Researcher: The target is the helicase ATP-binding domain of Ajellomyces capsulatus ATP-dependent RNA helicase DBP3: WPYLFAGRDVIGVAETGSGKTLAFGVPCIRKVLEINASHSSFRISAVIITPTRELAMQIHDQLVKFTPNGVGLACIYGGASKDDQRRALKKASVIVATPGRLKDFHSDESLNLKKVKYLVLDEADRMLDKGFEQDIKDIVSAMPSSRKRQTVMFTATWPISVRKLATTFMKEPVTV

The starting nanobody, numbered sequentially like the target, is: EVQLVESGGGLVQAGGSLRLSCVASGITLRGRLMAWYRQPPGNERDWVATIFRKLIYYADSVKGRFTVSRDNAKNTLYLQMNSLEPEDTATYYCWDLDNLIWGQGTLVTVSS

The two are predicted to dock like this:
């Protein structure tokens, strides 16, 4: 918790979504507000990646409850209208997304990840079990390097594949 | 220990005004990310306004009628509520988002 507000990369080992949305969501909103205070133009500053559309919608609905109107939120997932989601991206500062649809929008240049300063990899072990490893790598490689971005990972298990993801994309993370 | 105490609620007629106060102890409010929420009877808490440093954001339903301010010398957050409507009836809470701490709330009742 204190490490998130200090700007450190954090790995949270948690079995279920037991209040973790507030844990990563409040620092996310704080960081986006700081960025928006310094810039006159819209930009995607934070990305939260989660394994399923149901989880993405849950996280988005929770964030809406404490996100100021000046911070645009978009929820991006497969199995729903791509055009509706593309319209939501026009004013978004924060994206909650499943990996496949997010990569799809990145590939067709509907969004710009070069200014992302806060990344959450939610339920990382589950995302890898669903076969999203390459999608995640492609998405995160389009963002600023780990030295210029804060990255937070939540995972229930710690297999070698999750450890490699953390080693590749996080900077000296604190495990909690 | 961090504590937030709201006050200033009461019964007021539609069109009237009230000023709510949120006094903080255990933290310094200067520049801090703080919010006002309200909980209408029988409903969930609704966002009202947020203040961070010099940035202030309002819910559409209160924009132009409510004003947030901060008095750093008194370590107090204010919510000035003007042109009150019956829909504004709720228990009002201040929230320290950095520590995830709520005050105990102050009831505002707006009669027609």
């Amino acid at each position: 918790w204190p490490y998130l507000f200090a700007g450190r990369d954090v790995i949270g080992v948690a079995e279920t979504g037991s209040g973790k949305t507030l844990a990563f969501g409040v620092p996310c909103i704080r960081k986006v507000l700081e960025i928006n205070a310094s810039h006159s133009s819209f930009r995607i500053s934070a990305v939260i990646i989660t394994p399923t559309r149901e989880l993405a919608m849950q996280i988005h609905d929770q964030l809406v409850k404490f996100t100021p109107n000046g911070v645009g939120l978009a929820c991006i997932y497969g199995g729903a209208s791509k055009d509706d989601q593309r319209r939501a991206l026009k004013k978004a500062s924060v994206i909650v997304a499943t990996p496949g649809r997010l990569k799809d929008f990145h590939s067709d240049e509907s969004l710009n990840l070069k200014k992302v300063k806060y990344l959450v990899l939610d339920e990382a072990d589950r995302m890898l079990d669903k076969g999203f490893e390459q999608d995640i790598k492609d998405i995160v490689s389009a963002m600023p390097s780990s030295r210029k971005r804060q990255t937070v990972m939540f995972t229930a298990t710690w297999p070698i594949s999750v450890r490699k993801l953390a080693t590749t994309f996080m900077k000296e993370p604190v495990t909690v | 220990e961090v504590q937030l105490v709201e006050s200033g609620g009461g019964l007021v007629q539609a069109g009237g005004s009230l000023r709510l106060s949120c006094v903080a102890s255990g933290i310094t409010l200067r520049g801090r990310l703080m919010a006002w929420y309200r909980q209408p009877p029988g409903n969930e808490r609704d966002w009202v306004a947020t203040i961070f440093r010099k940035l202030i954001y309002y819910a559409d339903s209160v924009k132009g009628r409510f004003t947030v301010s901060r008095d750093n010398a008194k370590n107090t957050l204010y919510l000035q509520m003007n042109s009150l409507e019956p829909e504004d009836t709720a228990t009002y809470y201040c929230w320290d988002l950095d520590n995830l701490i709520w005050g105990q709330g102050t009831l505002v009742t707006v009669s027609s």

Modeller: All structures and outcomes here are computed predictions, not measurements.

Researcher: Binder Y57 rests on target L33, P68 and G70, while Y58 grazes target N69 and L97 grazes target V26 and F66. Do Y57N, Y58N and L97F cost us any binding?

Modeller: Yes, predicted binding falls, and the candidate has no reliable placement. Asparagine may be too small and polar to replace the ring at 57, though no substitution is isolated. The start remains the reference, the best design so far, on which candidates are built.

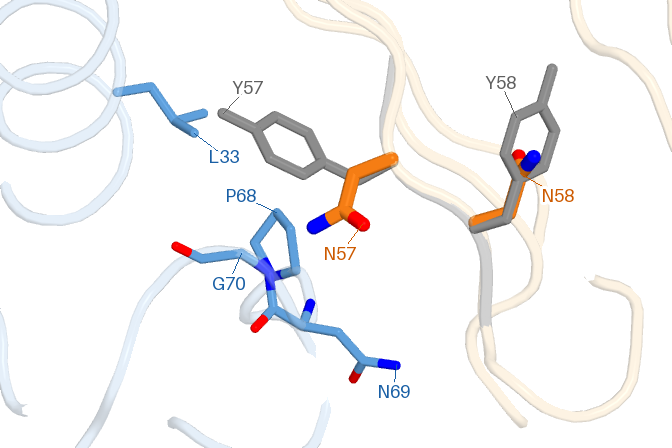
Y57N and Y58N are overlaid near target L33, P68 and N69, with old side chains gray, new ones orange and target residues blue. In every panel, a dashed line is a polar contact in that particular model; a bond that most other predictions lack is treated as absent in the text.

Researcher: Binder L33 meets target R30, L55 meets target A37, and Y57 covers target L33, P68 and G70. Could L33P, L55R and Y57H weaken the interaction?

Modeller: Yes, it is predicted to weaken greatly, with no clear docking. Proline may distort the CDR1 backbone, and the other substitutions bring polar groups to nonpolar contacts.

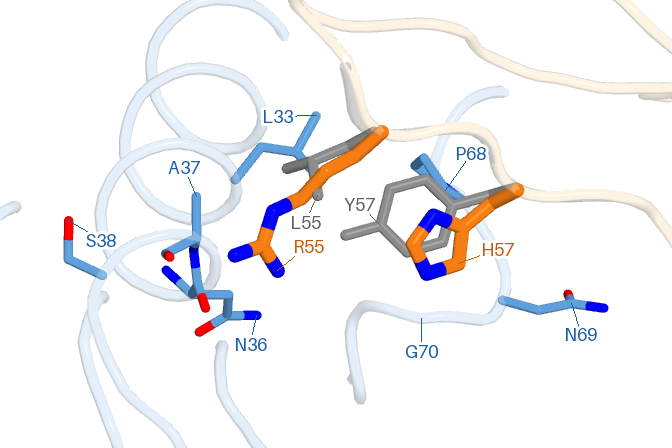
Y57H and L55R are overlaid near target L33, A37 and P68.

Researcher: Binder R30 and G31 have no stable target contacts, and W95 lies against target F66. What's the likely effect of R30E, G31D and W95I?

Modeller: Likely a gain in predicted binding, making this the reference. Binder D31 forms a backbone hydrogen bond to target R30, while E30 has no steady partner. I95 only brushes target F66, but binder L97 now packs there and L100 meets target L22. Binder R53 also comes close to the like charge of target R30. Less bulk may let CDR3 settle, and a more acidic CDR1 may suit that target arginine, but the credit cannot be divided.

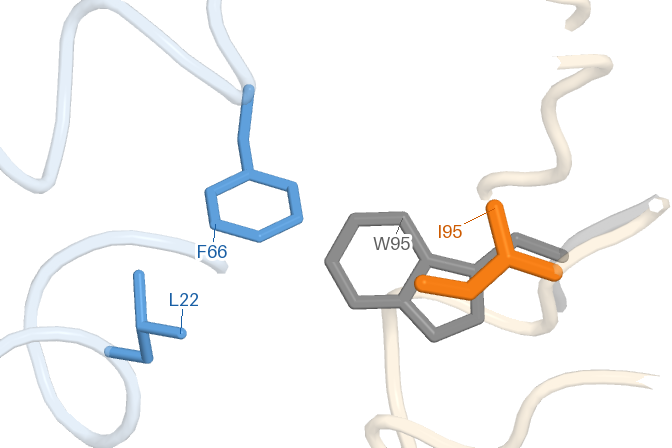
W95I is shown with target L22 and F66.

Researcher: Binder L33 touches target R30, and D98 forms a salt bridge with it while contacting target F5. Do L33I and D98Q cost us any binding?

Modeller: Yes, a large loss is predicted, leaving no dependable pose. Neutral glutamine cannot keep the salt bridge, a plausible cause, though isoleucine's branching may contribute.

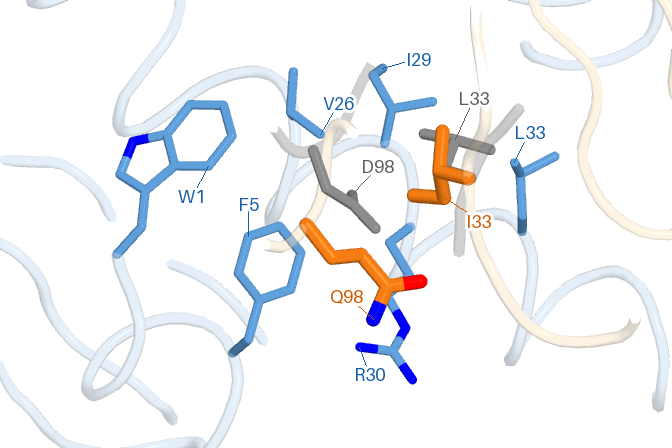
D98Q and L33I are shown with target F5, V26 and R30.

Researcher: Could D98W alone, replacing that same partner of target F5 and R30, weaken the interaction?

Modeller: Yes, the modelled interaction weakens sharply, and placement becomes uncertain. Tryptophan might seem suited to target F5, but this spot apparently needs a small, negative side chain.

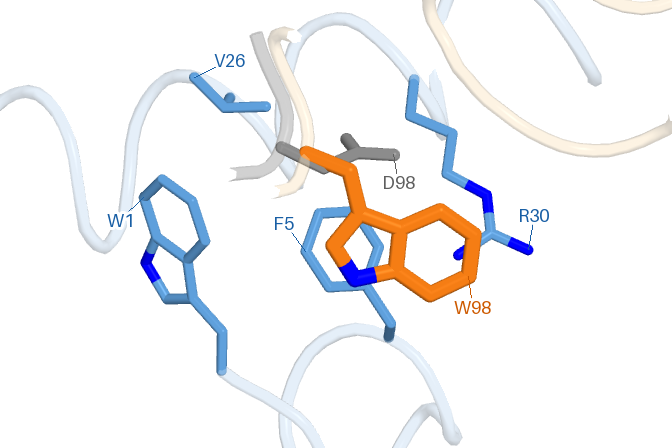
D98W is shown with target W1, F5 and R30.

Researcher: Binder D31 and L33 both contact target R30, and F52 spans target R30, L33 and E34. What's the likely effect of D31Q, L33W and F52K?

Modeller: Likely a large loss in computed binding, without a settled pose. Removing an acid and adding lysine near target R30 may be electrostatically unfavorable, and tryptophan may crowd it.

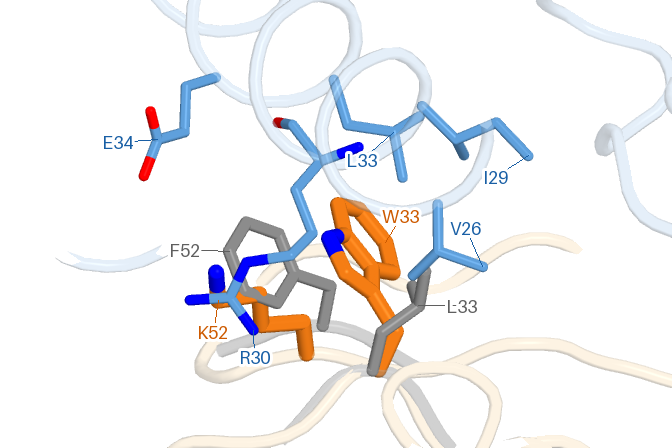
L33W and F52K are overlaid near target R30, L33 and E34.

Researcher: Binder R53 forms a salt bridge with target E34, close to the positive target R30. Does R53K cost us anything?

Modeller: No cost; predicted binding holds, and the reference stays. Lysine keeps the bridge without the close approach to target R30, suggesting that either positive side chain serves.

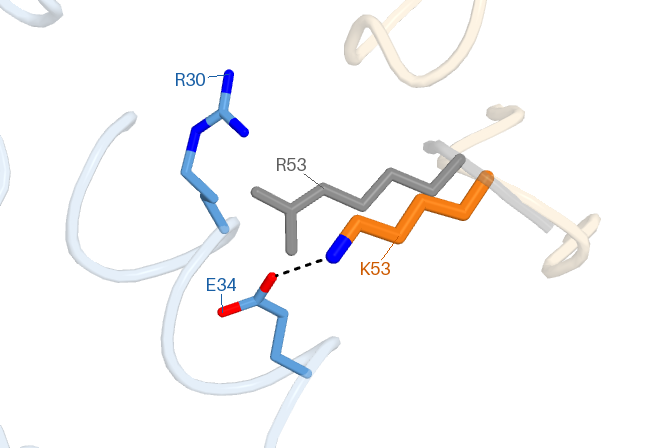
R53K is shown with target R30 and E34.

Researcher: Binder F52 covers target R30, L33 and E34, Y57 covers target L33 and P68, and L97 meets target F66. Could F52Y, Y57F and L97F weaken the interaction?

Modeller: Yes, it is expected to weaken greatly, and no convincing pose emerges. Adding one hydroxyl, removing another and enlarging a leucine look conservative, so the fit may be tight, but the culprit is unresolved.

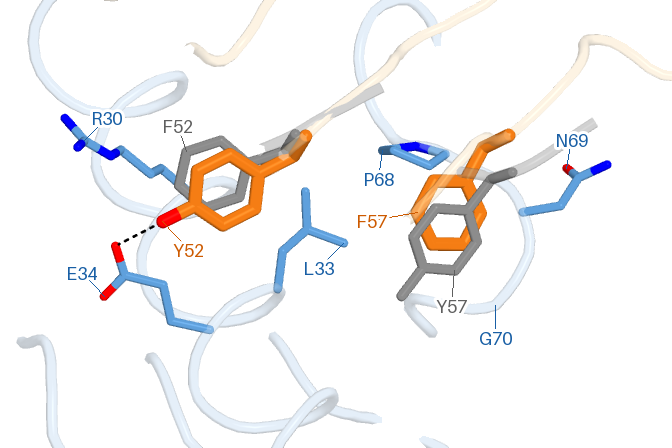
Y57F and F52Y are shown with target R30, L33, E34 and P68.

Researcher: Binder L55 sits against target L33 and A37, and L97 against target F66. What's the likely effect of L55I and L97E?

Modeller: Likely a large loss in modelled binding, with no trustworthy docking. A charge against the nonpolar ring of target F66 is probably costly, although L55I may share the blame.

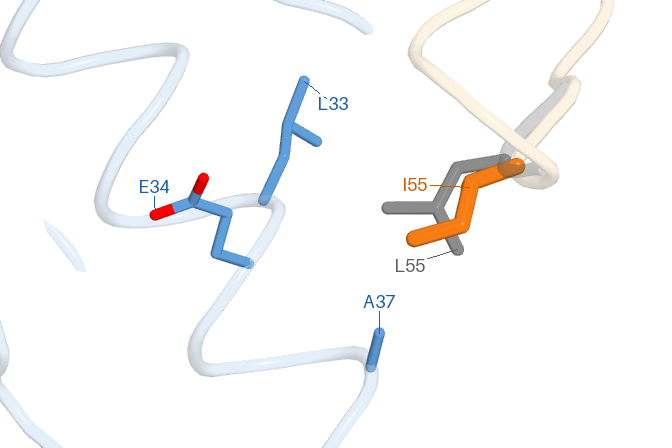
L55I is overlaid near target L33, E34 and A37.

Researcher: Binder F52 lies across target R30, L33 and E34. Does F52L cost us any binding?

Modeller: No, it gains predicted binding and becomes the reference. Leucine keeps target R30 and E34 while giving up target L33. A smaller nonpolar side chain may fit more easily against the carbon stems of those charged helix residues.

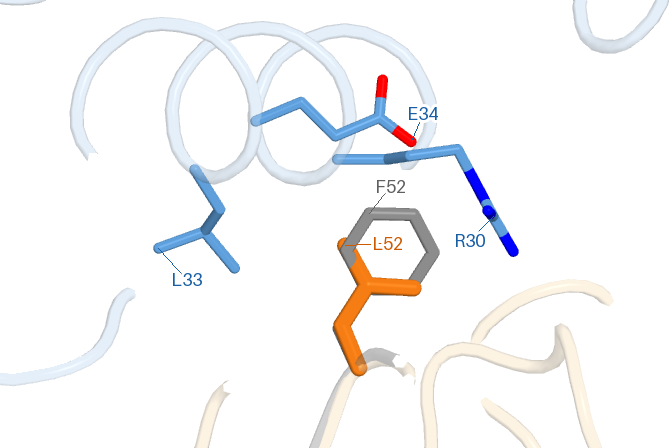
F52L is shown with target R30, L33 and E34.

Researcher: Binder R32 only skims target R30, and N99 has no lasting target contact. Could R32Q and N99T weaken the interaction?

Modeller: Unlikely; they are predicted to strengthen it, and this becomes the reference. Q32 still skims target R30 and T99 gains no partner, so contacts do not explain the result. Less positive charge near that arginine might help.

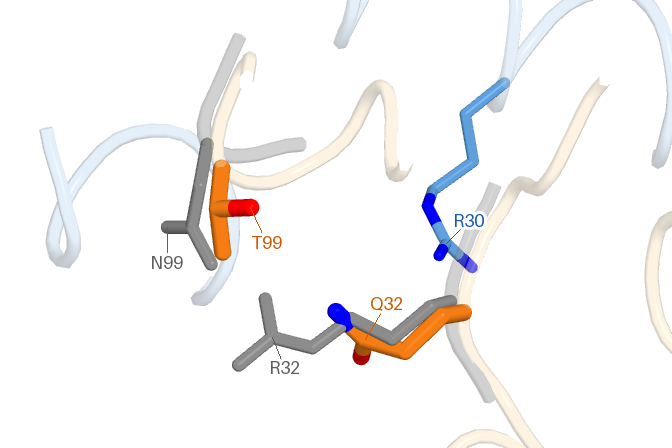
R32Q and N99T are shown with target R30.

Researcher: Binder T50 rests on target P68. What's the likely effect of T50I?

Modeller: Likely a large loss in predicted binding. Isoleucine still meets that loop proline, but binder framework residue W102 loses target F66. The extra bulk or missing hydroxyl may shift how the nanobody sits.

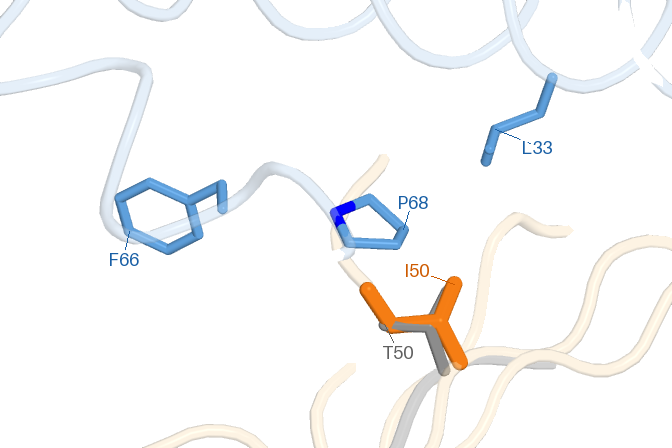
T50I is shown with target L33, F66 and P68.

Researcher: Binder L52 touches target R30 and E34. Does restoring the ring with L52F cost us anything?

Modeller: Yes, computed binding drops. Phenylalanine regains target L33 and binder Y57 reaches target G70, but binder L33 loses target R30. Leucine again seems the easier fit; touching more residues need not help.

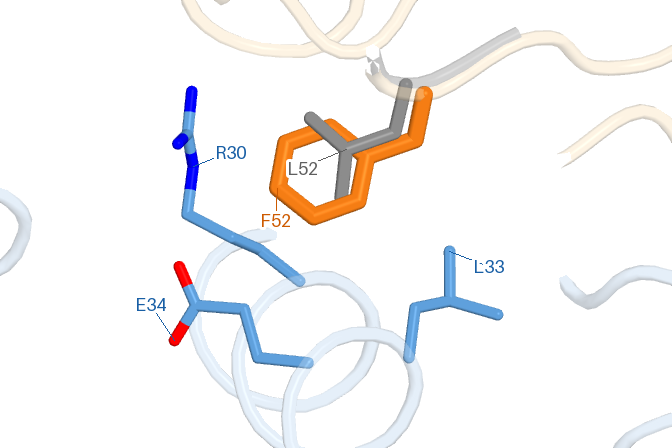
L52F is shown with target R30, L33 and E34.

Researcher: Binder T50 meets target P68, Y57 meets target L33 and P68, and D98 engages target F5 and R30. Could T50G, Y57V and D98A weaken the interaction?

Modeller: Yes, severe weakening is predicted, with no credible placement. All three side chains shrink, probably stripping away both packing and the salt bridge.

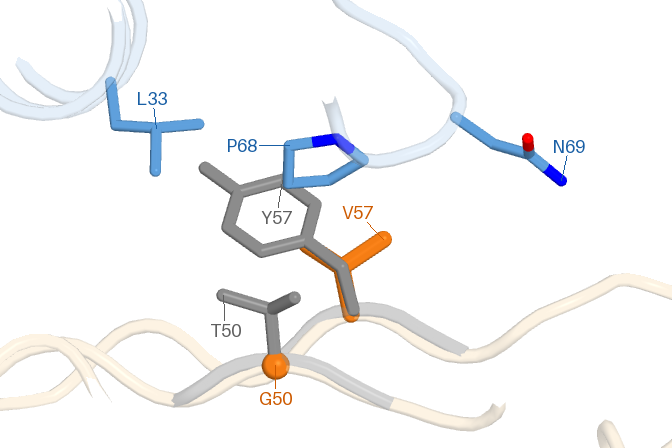
Y57V and T50G are overlaid near target L33, P68 and N69.

Researcher: Binder L52 contacts target R30 and E34, A59 grazes target N69, and L100 lies on target L22. What's the likely effect of L52Y, A59H and L100W?

Modeller: Likely a large loss in computed binding, with the pose unresolved. Each side chain grows, so crowding is plausible, though its location is unclear.

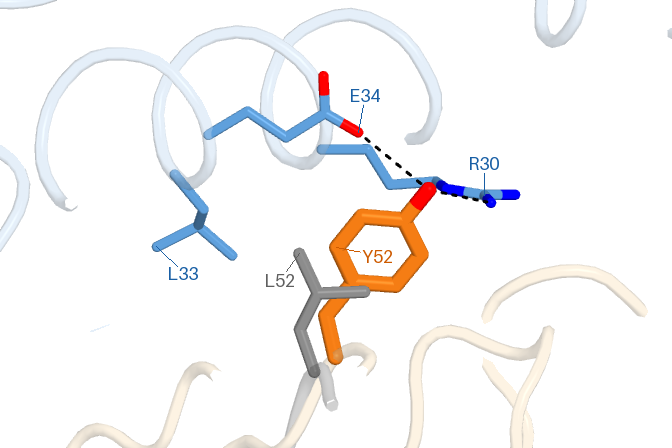
L52Y is shown with target R30, L33 and E34.

Researcher: Binder I95 just brushes target F66. Does I95V cost us anything?

Modeller: Yes, predicted binding declines. Valine, one carbon shorter, makes no steady target contact, suggesting that even this light touch is useful.

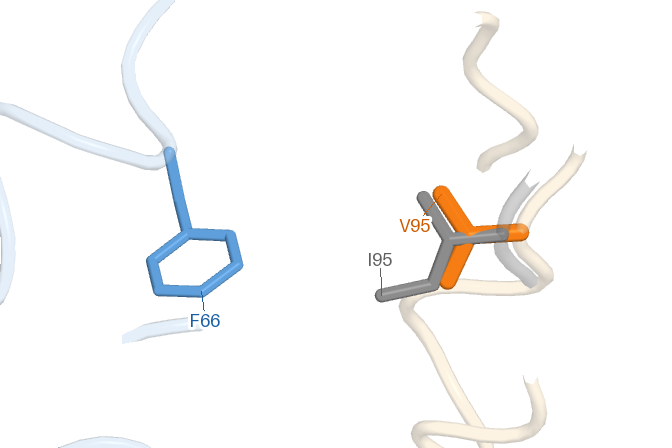
I95V is shown with target F66.

Researcher: Binder Y57 lies over target L33 and P68, and D98 touches target F5 and pairs with target R30. Could Y57L and D98M weaken the interaction?

Modeller: Yes, it is expected to weaken markedly, with no reliable docking. Nonpolar chains supply neither the flat ring nor the negative charge, and either loss could matter.

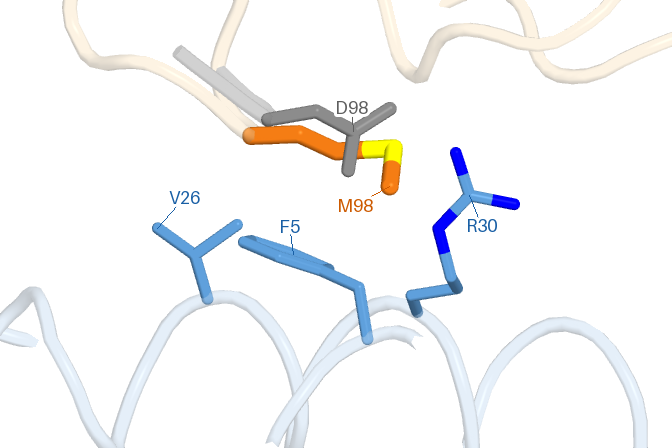
D98M is overlaid near target F5, V26 and R30.

Researcher: Binder L33 leans on target R30. What's the likely effect of L33D?

Modeller: Likely a large loss in predicted binding, leaving no clear pose. An acid beside arginine sounds attractive, but leucine probably covers the arginine's carbon stem, where burying a charge would be costly.

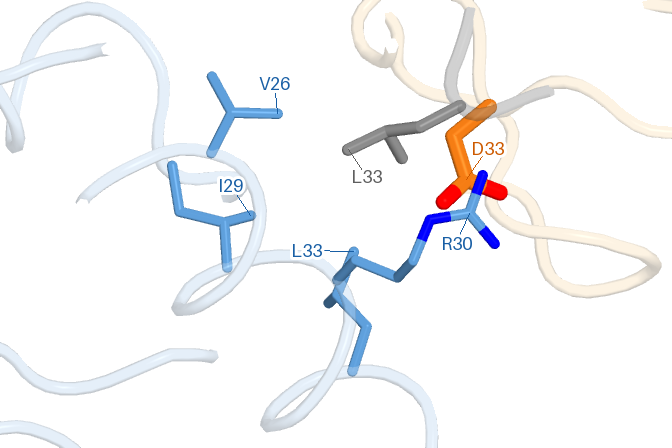
L33D is overlaid near target V26, I29, R30 and L33.

Researcher: Which design is best overall?

Modeller: The one carrying R30E, G31D, R32Q, F52L, W95I and N99T. It is predicted to bind far better than the start, with moderate confidence in its interface: EVQLVESGGGLVQAGGSLRLSCVASGITLEDQLMAWYRQPPGNERDWVATILRKLIYYADSVKGRFTVSRDNAKNTLYLQMNSLEPEDTATYYCIDLDTLIWGQGTLVTVSS

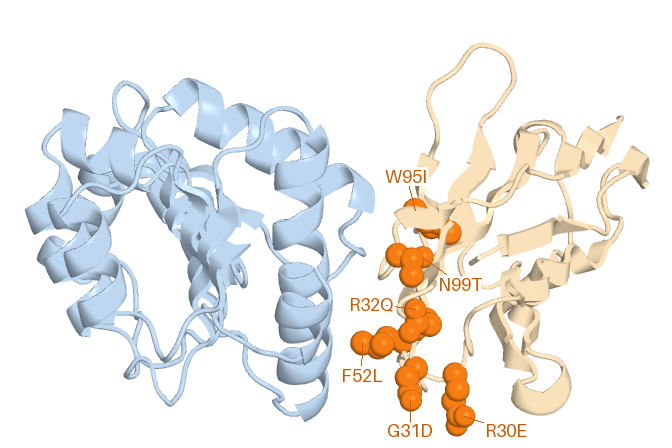
The final complex shows the target in pale blue, the binder in pale orange and side chains that differ from the start as orange spheres.

Researcher: What does this target want from a binder?

Modeller: The predictions favor surrounding target R30 with a salt bridge from binder D98, a backbone hydrogen bond from D31, and leucines at 33 and 52. Either arginine or lysine at binder 53 can pair with target E34.

Around target F66, they favor aliphatic binder I95 and L97, supported by framework Y37 and W102, with L100 on target L22. Binder Y37 also hydrogen-bonds to the backbone of target K65. Target P68 takes binder W47, T50 and Y57, and target A37 takes binder L55. Preferences at binder 55, 57, 97 and 100 rest on combined substitutions, and those framework residues are untested.

In the binder, the predictions argue against losing the acid at 98, putting one at 33, enlarging 50 to isoleucine, placing a ring at 52 or trimming 95 to valine.